# Shaping an antibody to a patch of rings and charges

How do you cover a greasy surface when charged groups sit right beside it? Nonpolar side chains favor being buried, while charges are costly to strip of water unless they find a partner. Our target, a bacterial DUF4258 domain-containing protein, mixes phenylalanines with arginines and glutamates across its helices and strands.

The target sequence: MNCATIRFSRHAFERMFERGLSPALIEQSIATAEPIKAYPDDRPYPSVLLLAFHRQTPVHLVVARDPVTENCVVVTVYIPDAKRWHEDFKTRRDQ

The starting antibody Fv: VH: QVQLKESGPDLVQPSQTLSLTCTVSGFSLTEYEVHWVRQPPGKGLEWVGTLGYSGKANYNSALKSRLSISRDTSKNQVFLKLSSLETEDTAMYYCTREGLSLDKPKQENYWGQGTSVTVSS VL: DIQMTQTTSSLSASLGDRVTFSCRASQDVMDQLNWYQQKPDGTVKLLIFYTDYLNSGVPSRFSGSGSGTDYSLTIANLEQEDFATYFCQQTFNSPFTFGSGTKLEIK

Structure prediction before any mutation:
């Protein structure tokens, strides 16, 4: 995913601190991350759920991107729970 | 201790290129963003550009055609070059650090003292 | 570009007063709003980030509030050191624009 700039929402900032995920690490992850779900109706900009790996640990990132400027905001960051996600971390376990 | 210090010429001529250096200490340039901000005399602050963690720069669109921001991580230095200088480029130039604190659940922002640049014939 | 408006260019107040500074964005900045203090000697310090987070080392008499396009900085119980110029900045979308500033002067 290409971002001209990357900013962090208040919520994302707090989760990054809790998880020890530095801004530099998240920026590198966004560049190589795999998009797994789109939210085209999100405001103020469309967002995408991205899957990245940090030292074999899966990380989910919700990133809003202005389609005109390509400026990005990380909306949230979390470690996908194996109880809710299949082993590929791209497919929800139903129920 | 986090410190940033701007240095460069205090007087330059129109049409020349301004070269400024921000020398940093107490942090790694690969872990924090460094911004350049300027303030013309008697006016407000203007964001000039950002050098990201990877060394990728993002520029104010008003200055983009004349502006280059780069770094030398081994020397702890960030550079600003602004070409085709005009008298309205006269300003105090600041470098600042922005980024998450690994020691606290707060964002930290540090400013240099600024360096005065006058563009005059 | 997002325009940041601080309509009041200067305020006069006395020691011990409570003052409030206003800042309006031309569009929603999603609470990504900073407040800075600039002393007469030109030194700049971050006071508030993410609208209401108090930066480390800033006295608790400073506070921020707001959402969407409207934001405020409040200083309670003004002290001598608080007489300075105050700038807001949106950090939501590049270019990361500043307001024009409000100078706080001693009455």
């Amino acid at each position: 995913m290409n971002c001209a700039t990357i900013r962090f929402s208040r919520h994302a900032f707090e989760r990054m601190f809790e998880r020890g995920l530095s801004p530099a690490l998240i920026e590198q992850s966004i560049a190589t991350a795999e998009p797994i779900k789109a939210y085209p109706d999100d405001r103020p900009y469309p967002s995408v759920l991205l899957l990245a790996f940090h030292r074999q640990t899966p990380v989910h990132l919700v990133v809003a991107r202005d389609p005109v400027t390509e400026n990005c905001v990380v909306v949230t960051v979390y470690i996908p729970d194996a109880k809710r996600w299949h082993e590929d971390f791209k497919t929800r376990r139903d129920q | 201790q986090v410190q940033l210090k701007e240095s460069g010429p205090d007087l330059v001529q129109p049409s020349q290129t301004l070269s400024l250096t921000c020398t940093v200490s107490g942090f790694s340039l690969t872990e924090y963003e460094v911004h350049w901000v300027r303030q013309p005399p008697g006016k407000g602050l203007e964001w000039v550009g950002t050098l990201g963690y990877s060394g990728k720069a993002n520029y104010n669109s008003a200055l983009k055609s004349r502006l280059s921001i780069s770094r030398d991580t081994s020397k702890n230095q960030v550079f600003l070059k602004l070409s085709s200088l005009e008298t309205e480029d006269t300003a105090m130039y600041y470098c600042t650090r922005e980024g998450l604190s690994l020691d606290k659940p707060k964002q930290e922002n540090y400013w240099g003292q600024g360096t005065s640049v006058t563009v005059s014939s | 570009d997002i325009q940041m408006t601080q309509t009041t260019s200067s305020l006069s107040a006395s020691l011990g007063d409570r003052v409030t500074f206003s800042c309006r964005a031309s569009q929603d900045v999603m609470d990504q709003l900073n407040w800075y203090q600039q002393k007469p000697d030109g030194t700049v310090k971050l006071l508030i980030f993410y609208t209401d987070y108090l930066n480390s080392g800033v006295p608790s008499r400073f506070s921020g509030s707001g959402s969407g396009t409207d934001y405020s900085l409040t200083i309670a119980n003004l002290e001598q050191e608080d007489f300075a110029t105050y700038f807001c900045q949106q950090t939501f979308n590049s270019p990361f624009t500043f307001g024009s500033g409000t100078k706080l002067e001693i009455k």

All structures and outcomes here are computed, with each effect judged by comparing predicted interfaces rather than by experiment. Numbering runs sequentially along each chain. Antibody residues are marked heavy or light, and each mutant is built from and compared with the current lead, initially the starting Fv.

## Light Q32E

What does an acid do at this CDR-L1 position? The modelled interaction gets much weaker. Light Q32 grazes the target's R7, F8, S9 and V73, whereas the mutant cannot be placed reliably. Glutamate may be costly to bury here, and it cannot donate hydrogen bonds as glutamine can.

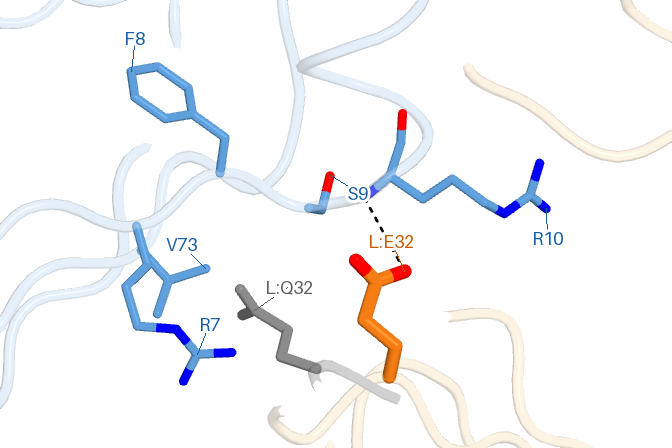
Light Q32E near target R7, F8, S9, R10 and V73, with the old side chain gray, the new one orange and target residues blue. These views use one predicted model apiece and draw its polar contacts as dashes; a bond that most other predictions lack is treated as absent in the text.

## Heavy K106W

How does tryptophan fare in CDR-H3? It is expected to reduce affinity sharply. Heavy K106 only brushes target F13, and its replacement leaves the binding mode uncertain. So little contact explains little, though the bulky ring may disrupt the loop.

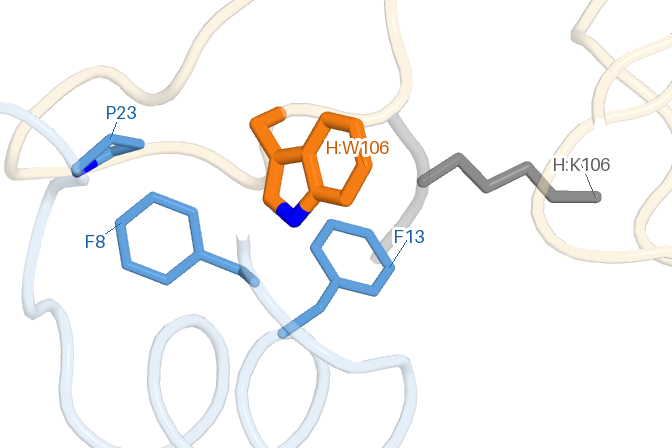
Heavy K106W, overlaid on the earlier pose, with target F8, F13 and P23.

## Heavy P105A

What if the neighboring proline becomes alanine? This is expected to help, and the mutant becomes the current lead. Alanine keeps proline's contact with target F17, and heavy L102 now reaches that ring too. A freer backbone perhaps lets the loop settle against the helix.

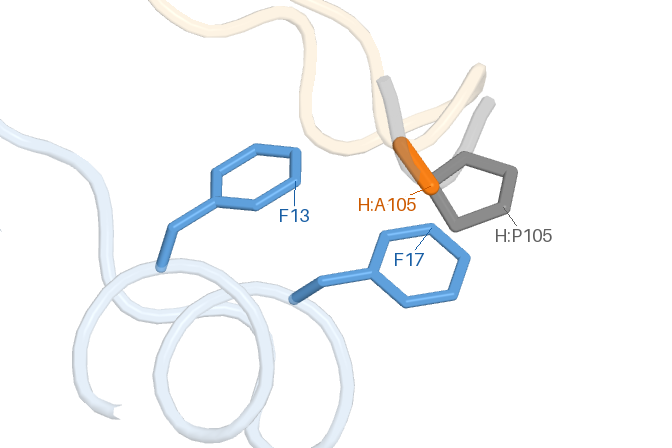
Heavy P105A beside target F13 and F17.

## Heavy K106W, light Y50L and light F96N

What comes of adding one aromatic ring and removing two? Predicted affinity drops steeply, with no dependable pose. In the lead, light Y50 lies along target F8, S9, R10 and F13 and hydrogen-bonds to the backbone, while light F96 covers T5 and R7. Losing these rings could matter, but heavy K106W is already damaging alone.

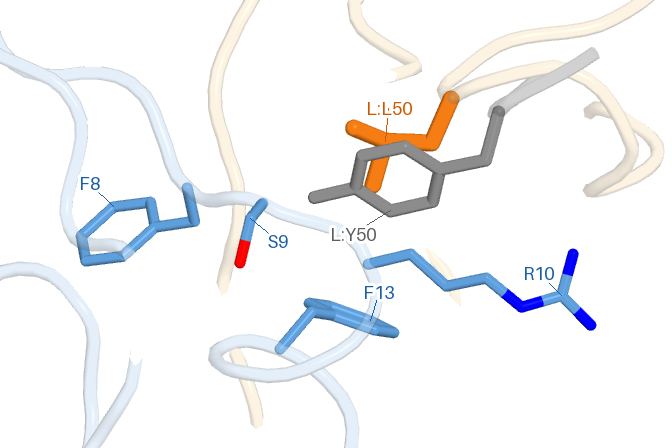
Light Y50L with target F8, S9, R10 and F13.

## Heavy L100F

Does phenylalanine suit this CDR-H3 position? In the current lead, it is expected to hurt badly. Heavy L100 nestles against target F8, F13 and P23, but the mutant has no trustworthy placement. A ring is chemically reasonable here, so the trouble may be its fit in this version of the loop.

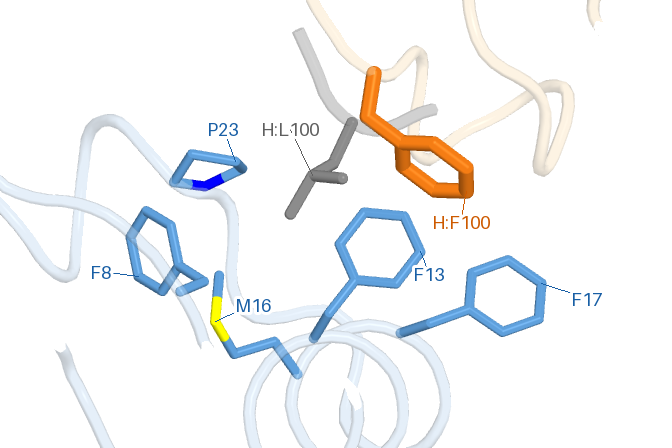
Heavy L100F among target F8, F13, M16, F17 and P23.

## Light D31W, F92W and F96W

What do three tryptophans do to the light chain? They make the modelled interaction far weaker and its geometry uncertain. Originally, light D31 skims target R10, light F92 rests on P44, Y45 and V73, and light F96 meets T5 and R7. Crowding is plausible, though no single substitution can be blamed.

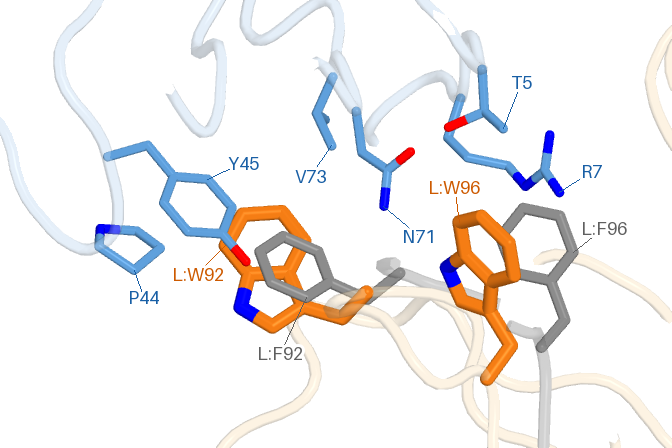
Light F92W and F96W with target T5, R7, P44, Y45, N71 and V73.

## Heavy L100P, L102D and D103T

How does CDR-H3 respond to this trio? A large loss of affinity is expected, and no convincing complex emerges. Heavy L100 covers target F8, F13 and P23, heavy L102 spans M16, F17 and G20 through S22, and heavy D103 just reaches F17. Swapping the leucines for proline and a charge probably sacrifices nonpolar contact.

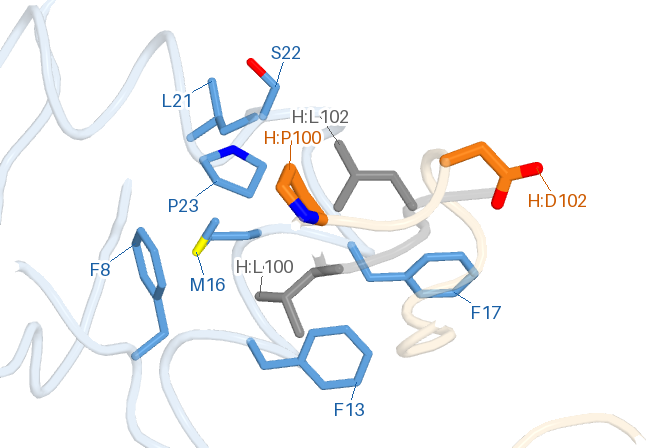
Heavy L102D and L100P, overlaid on the earlier pose, with target F8, F13, M16, F17, L21, S22 and P23.

## Light S94A

Does removing a hydroxyl from CDR-L3 matter? The modelled interaction gets stronger, giving a new lead. Both residues hydrogen-bond to target N71 through their backbone, so the contacts do not explain the gain. Alanine may simply be cheaper to bury.

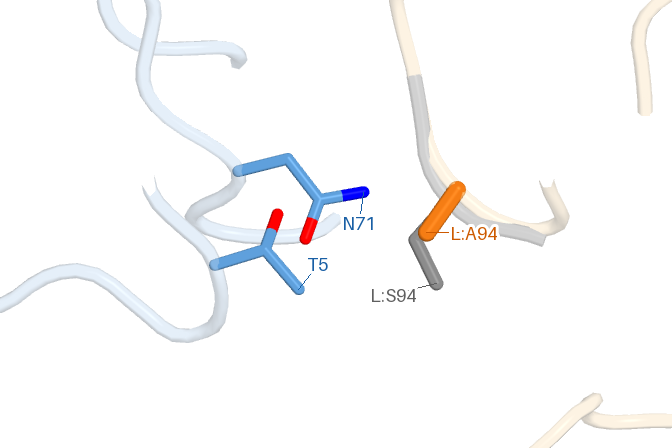
Light S94A near target T5 and N71.

## Heavy N58L, light D52E and light N93D

What happens when three polar residues change together? The combination is expected to hurt greatly, and its pose is unresolved. In the lead, heavy N58 touches target T5, light D52 forms a salt bridge with R10, and light N93 hydrogen-bonds to Y45, D66 and N71. Putting an aspartate beside target D66 invites repulsion, one possible cause among several.

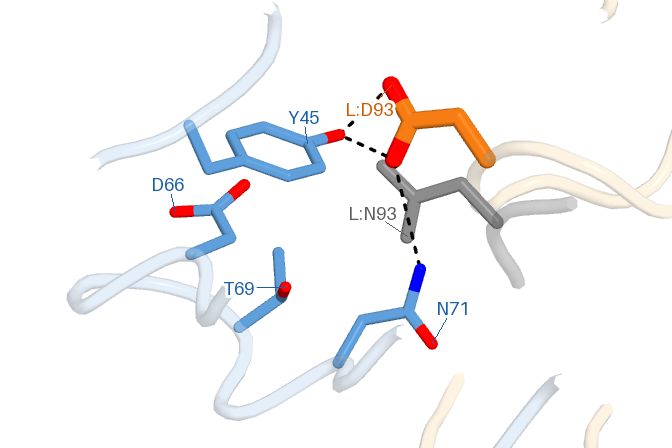
Light N93D with target Y45, D66, T69 and N71.

## Heavy E33L, L100F and Q107L

How does heavy L100F fare alongside two new leucines? Together they are expected to enhance affinity, and all three are carried forward. Heavy E33L, in CDR-H1, gives up a salt bridge to target R7 but removes a negative charge near target E27. Heavy F100 contacts F13 and P23 but loses F8, and position 107 loses its faint touch on R7. Elsewhere, light Q27 gains a hydrogen bond to target Y45, while heavy K56 loses one to the C3 backbone.

No substitution can claim the credit alone. Given its earlier result, heavy F100 appears to depend on its surroundings.

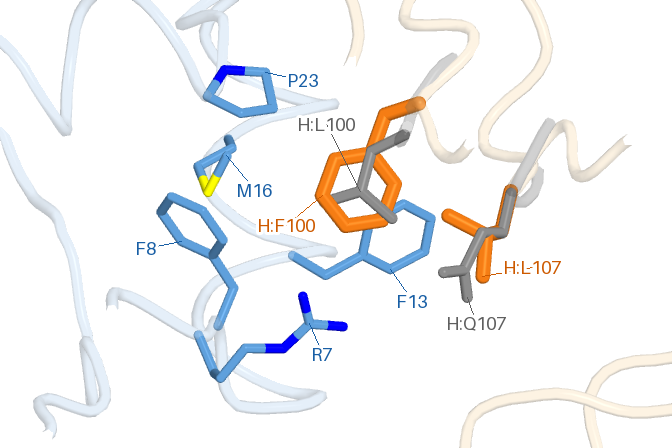
Heavy L100F and Q107L with target R7, F8, F13, M16 and P23.

## Heavy K106D

What about reversing this lysine's charge? Predicted affinity is essentially unchanged, so the lead stays. Neither side chain holds a lasting contact with the target, although heavy A105 picks up target F13 and light Y53 picks up E14. Charge seems to matter less here than tryptophan's bulk.

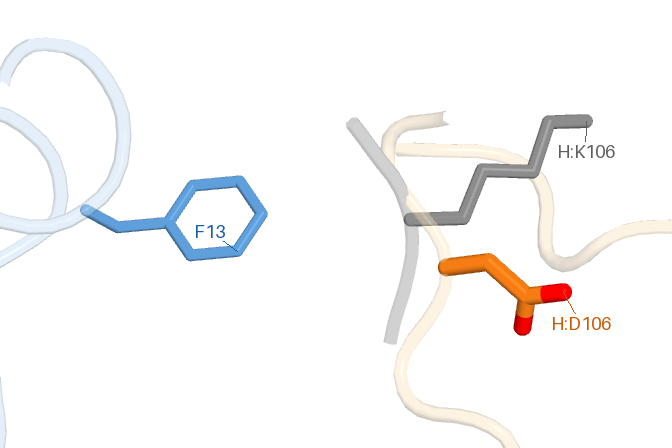
Heavy K106D near target F13.

## Light Y53E

Can glutamate stand in for this CDR-L2 tyrosine? The modelled interaction stays about level, and the substitution is not kept. Tyrosine leans against target R10 and F13, whereas glutamate forms a salt bridge with R10 but approaches E14. Lost packing and repulsion may cancel the new attraction.

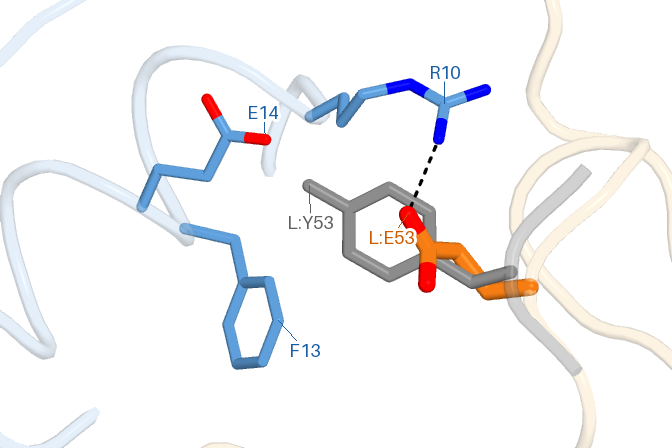
Light Y53E with target R10, F13 and E14.

## Heavy L102I, light Q32T and light F92E

What follows from two beta-branched residues and an acid? The modelled interaction weakens severely, leaving no reliable arrangement. In the lead, heavy L102 touches target G20, light Q32 grazes R7 through S9 and V73, and light F92 covers P44, Y45 and V73. A charge on that last, largely nonpolar patch is a reasonable suspect, but is not tested alone.

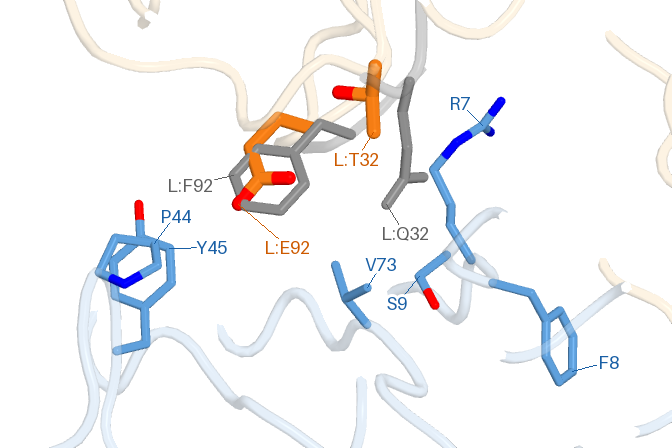
Light F92E and Q32T with target R7, F8, S9, P44, Y45 and V73.

## Heavy A105R, light Y53F and light F92Y

What if an arginine arrives and two rings trade a hydroxyl? This is expected to reduce affinity. Heavy R105 still contacts target F17, but light F53 keeps only R10, losing F13, and light Y92 keeps only V73, losing P44 and Y45. Light Q27's bond to Y45 also goes. These losses may outweigh new contacts from heavy L102 to F17 and light N93 to N71.

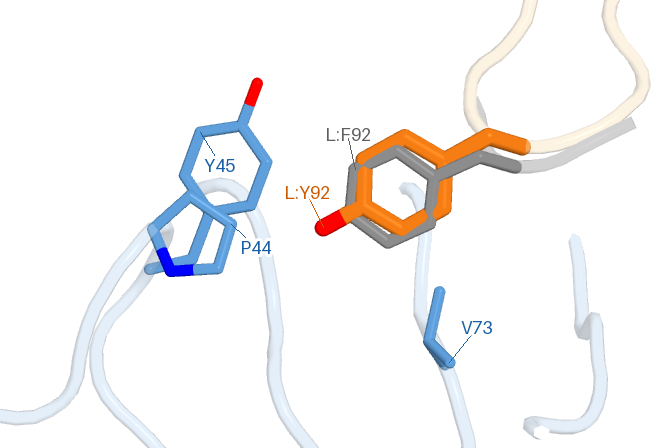
Light F92Y with target P44, Y45 and V73.

## Heavy K104G, heavy A105R and light T91S

How does that arginine fare with two smaller residues? Expected affinity falls a long way, and the pose becomes doubtful. In the lead, heavy K104 has no persistent target contact, heavy A105 meets target F17, and light T91 bonds to R7 through its backbone. The contacts give no clear cause, though both mutants containing heavy A105R lose ground.

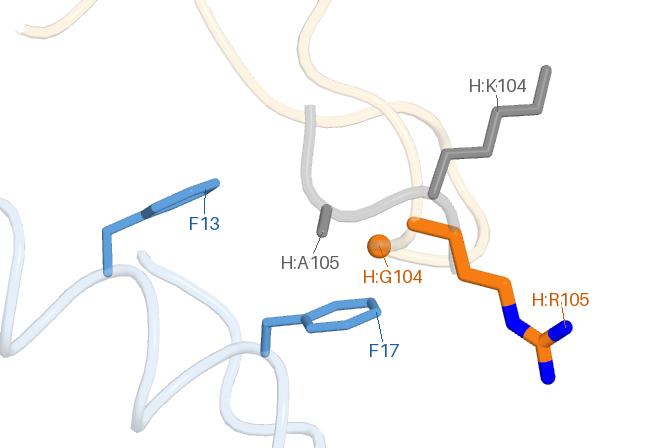
Heavy A105R and K104G, overlaid on the earlier pose, with target F13 and F17.

## Heavy N58S, heavy K106D and light N55Q

What does heavy K106D do with two polar swaps added? The modelled interaction strengthens, and this mutant takes the lead. In CDR-H2, heavy N58's contact with target T5 becomes a glancing touch on A4 and T5. Heavy 106 and light 55 stay clear of the target before and after. Heavy F100 gains target S22, heavy A105 shifts from F17 to F13, and light Y53 gains E14, while light Q27 loses its bond to Y45. Since heavy K106D is neutral alone, its companions probably contribute, perhaps indirectly.

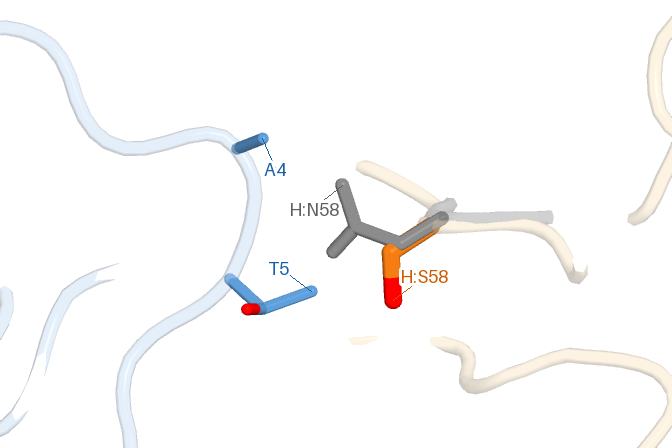
Heavy N58S near target A4 and T5.

## The resulting antibody

That mutant is the best overall, with a confidently modelled interface and much stronger predicted binding than the start. It carries heavy E33L, N58S, L100F, P105A, K106D and Q107L, plus light N55Q and S94A.

Its sequence: VH: QVQLKESGPDLVQPSQTLSLTCTVSGFSLTEYLVHWVRQPPGKGLEWVGTLGYSGKASYNSALKSRLSISRDTSKNQVFLKLSSLETEDTAMYYCTREGFSLDKADLENYWGQGTSVTVSS VL: DIQMTQTTSSLSASLGDRVTFSCRASQDVMDQLNWYQQKPDGTVKLLIFYTDYLQSGVPSRFSGSGSGTDYSLTIANLEQEDFATYFCQQTFNAPFTFGSGTKLEIK

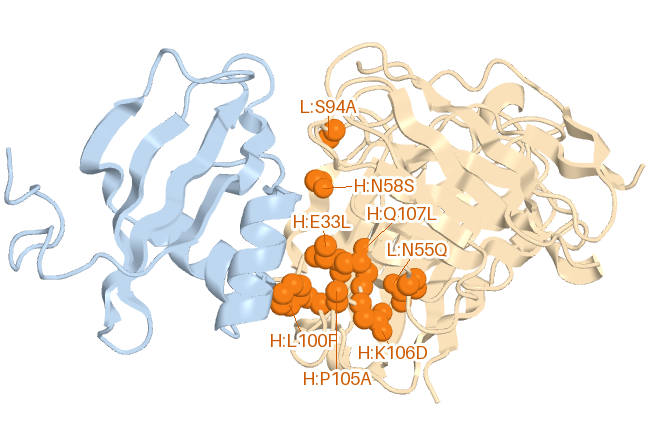
The final complex, with the target pale blue, the antibody pale orange and side chains that differ from the start as orange spheres.

## What this target wants

The predictions favor nonpolar cover for target F13, M16, F17, G20 and P23, supplied by heavy F100 and L102 beside a small heavy A105. The ring at heavy 100 is favored only in company with other substitutions. Aromatics also suit heavy Y53 over target P23, A24 and E27, light Y50 along F8 to R10 and F13, light F92 on P44, Y45 and V73, and light F96 on T5 and R7.

The favored design pairs acids with the target's arginines: heavy E98 with R7 and light D52 with R10. Neutral amides provide hydrogen bonds, from light Q32 to the F8 backbone and from light N93 to Y45, D66 and N71. Alanine is preferred to serine at light 94.

The clearest predicted liabilities are glutamate at light 32 and tryptophan at heavy 106. With less certainty, because they appear only in combinations, the models also discourage replacing light F92, putting an acid at light 93 or heavy 102, and placing arginine at heavy 105.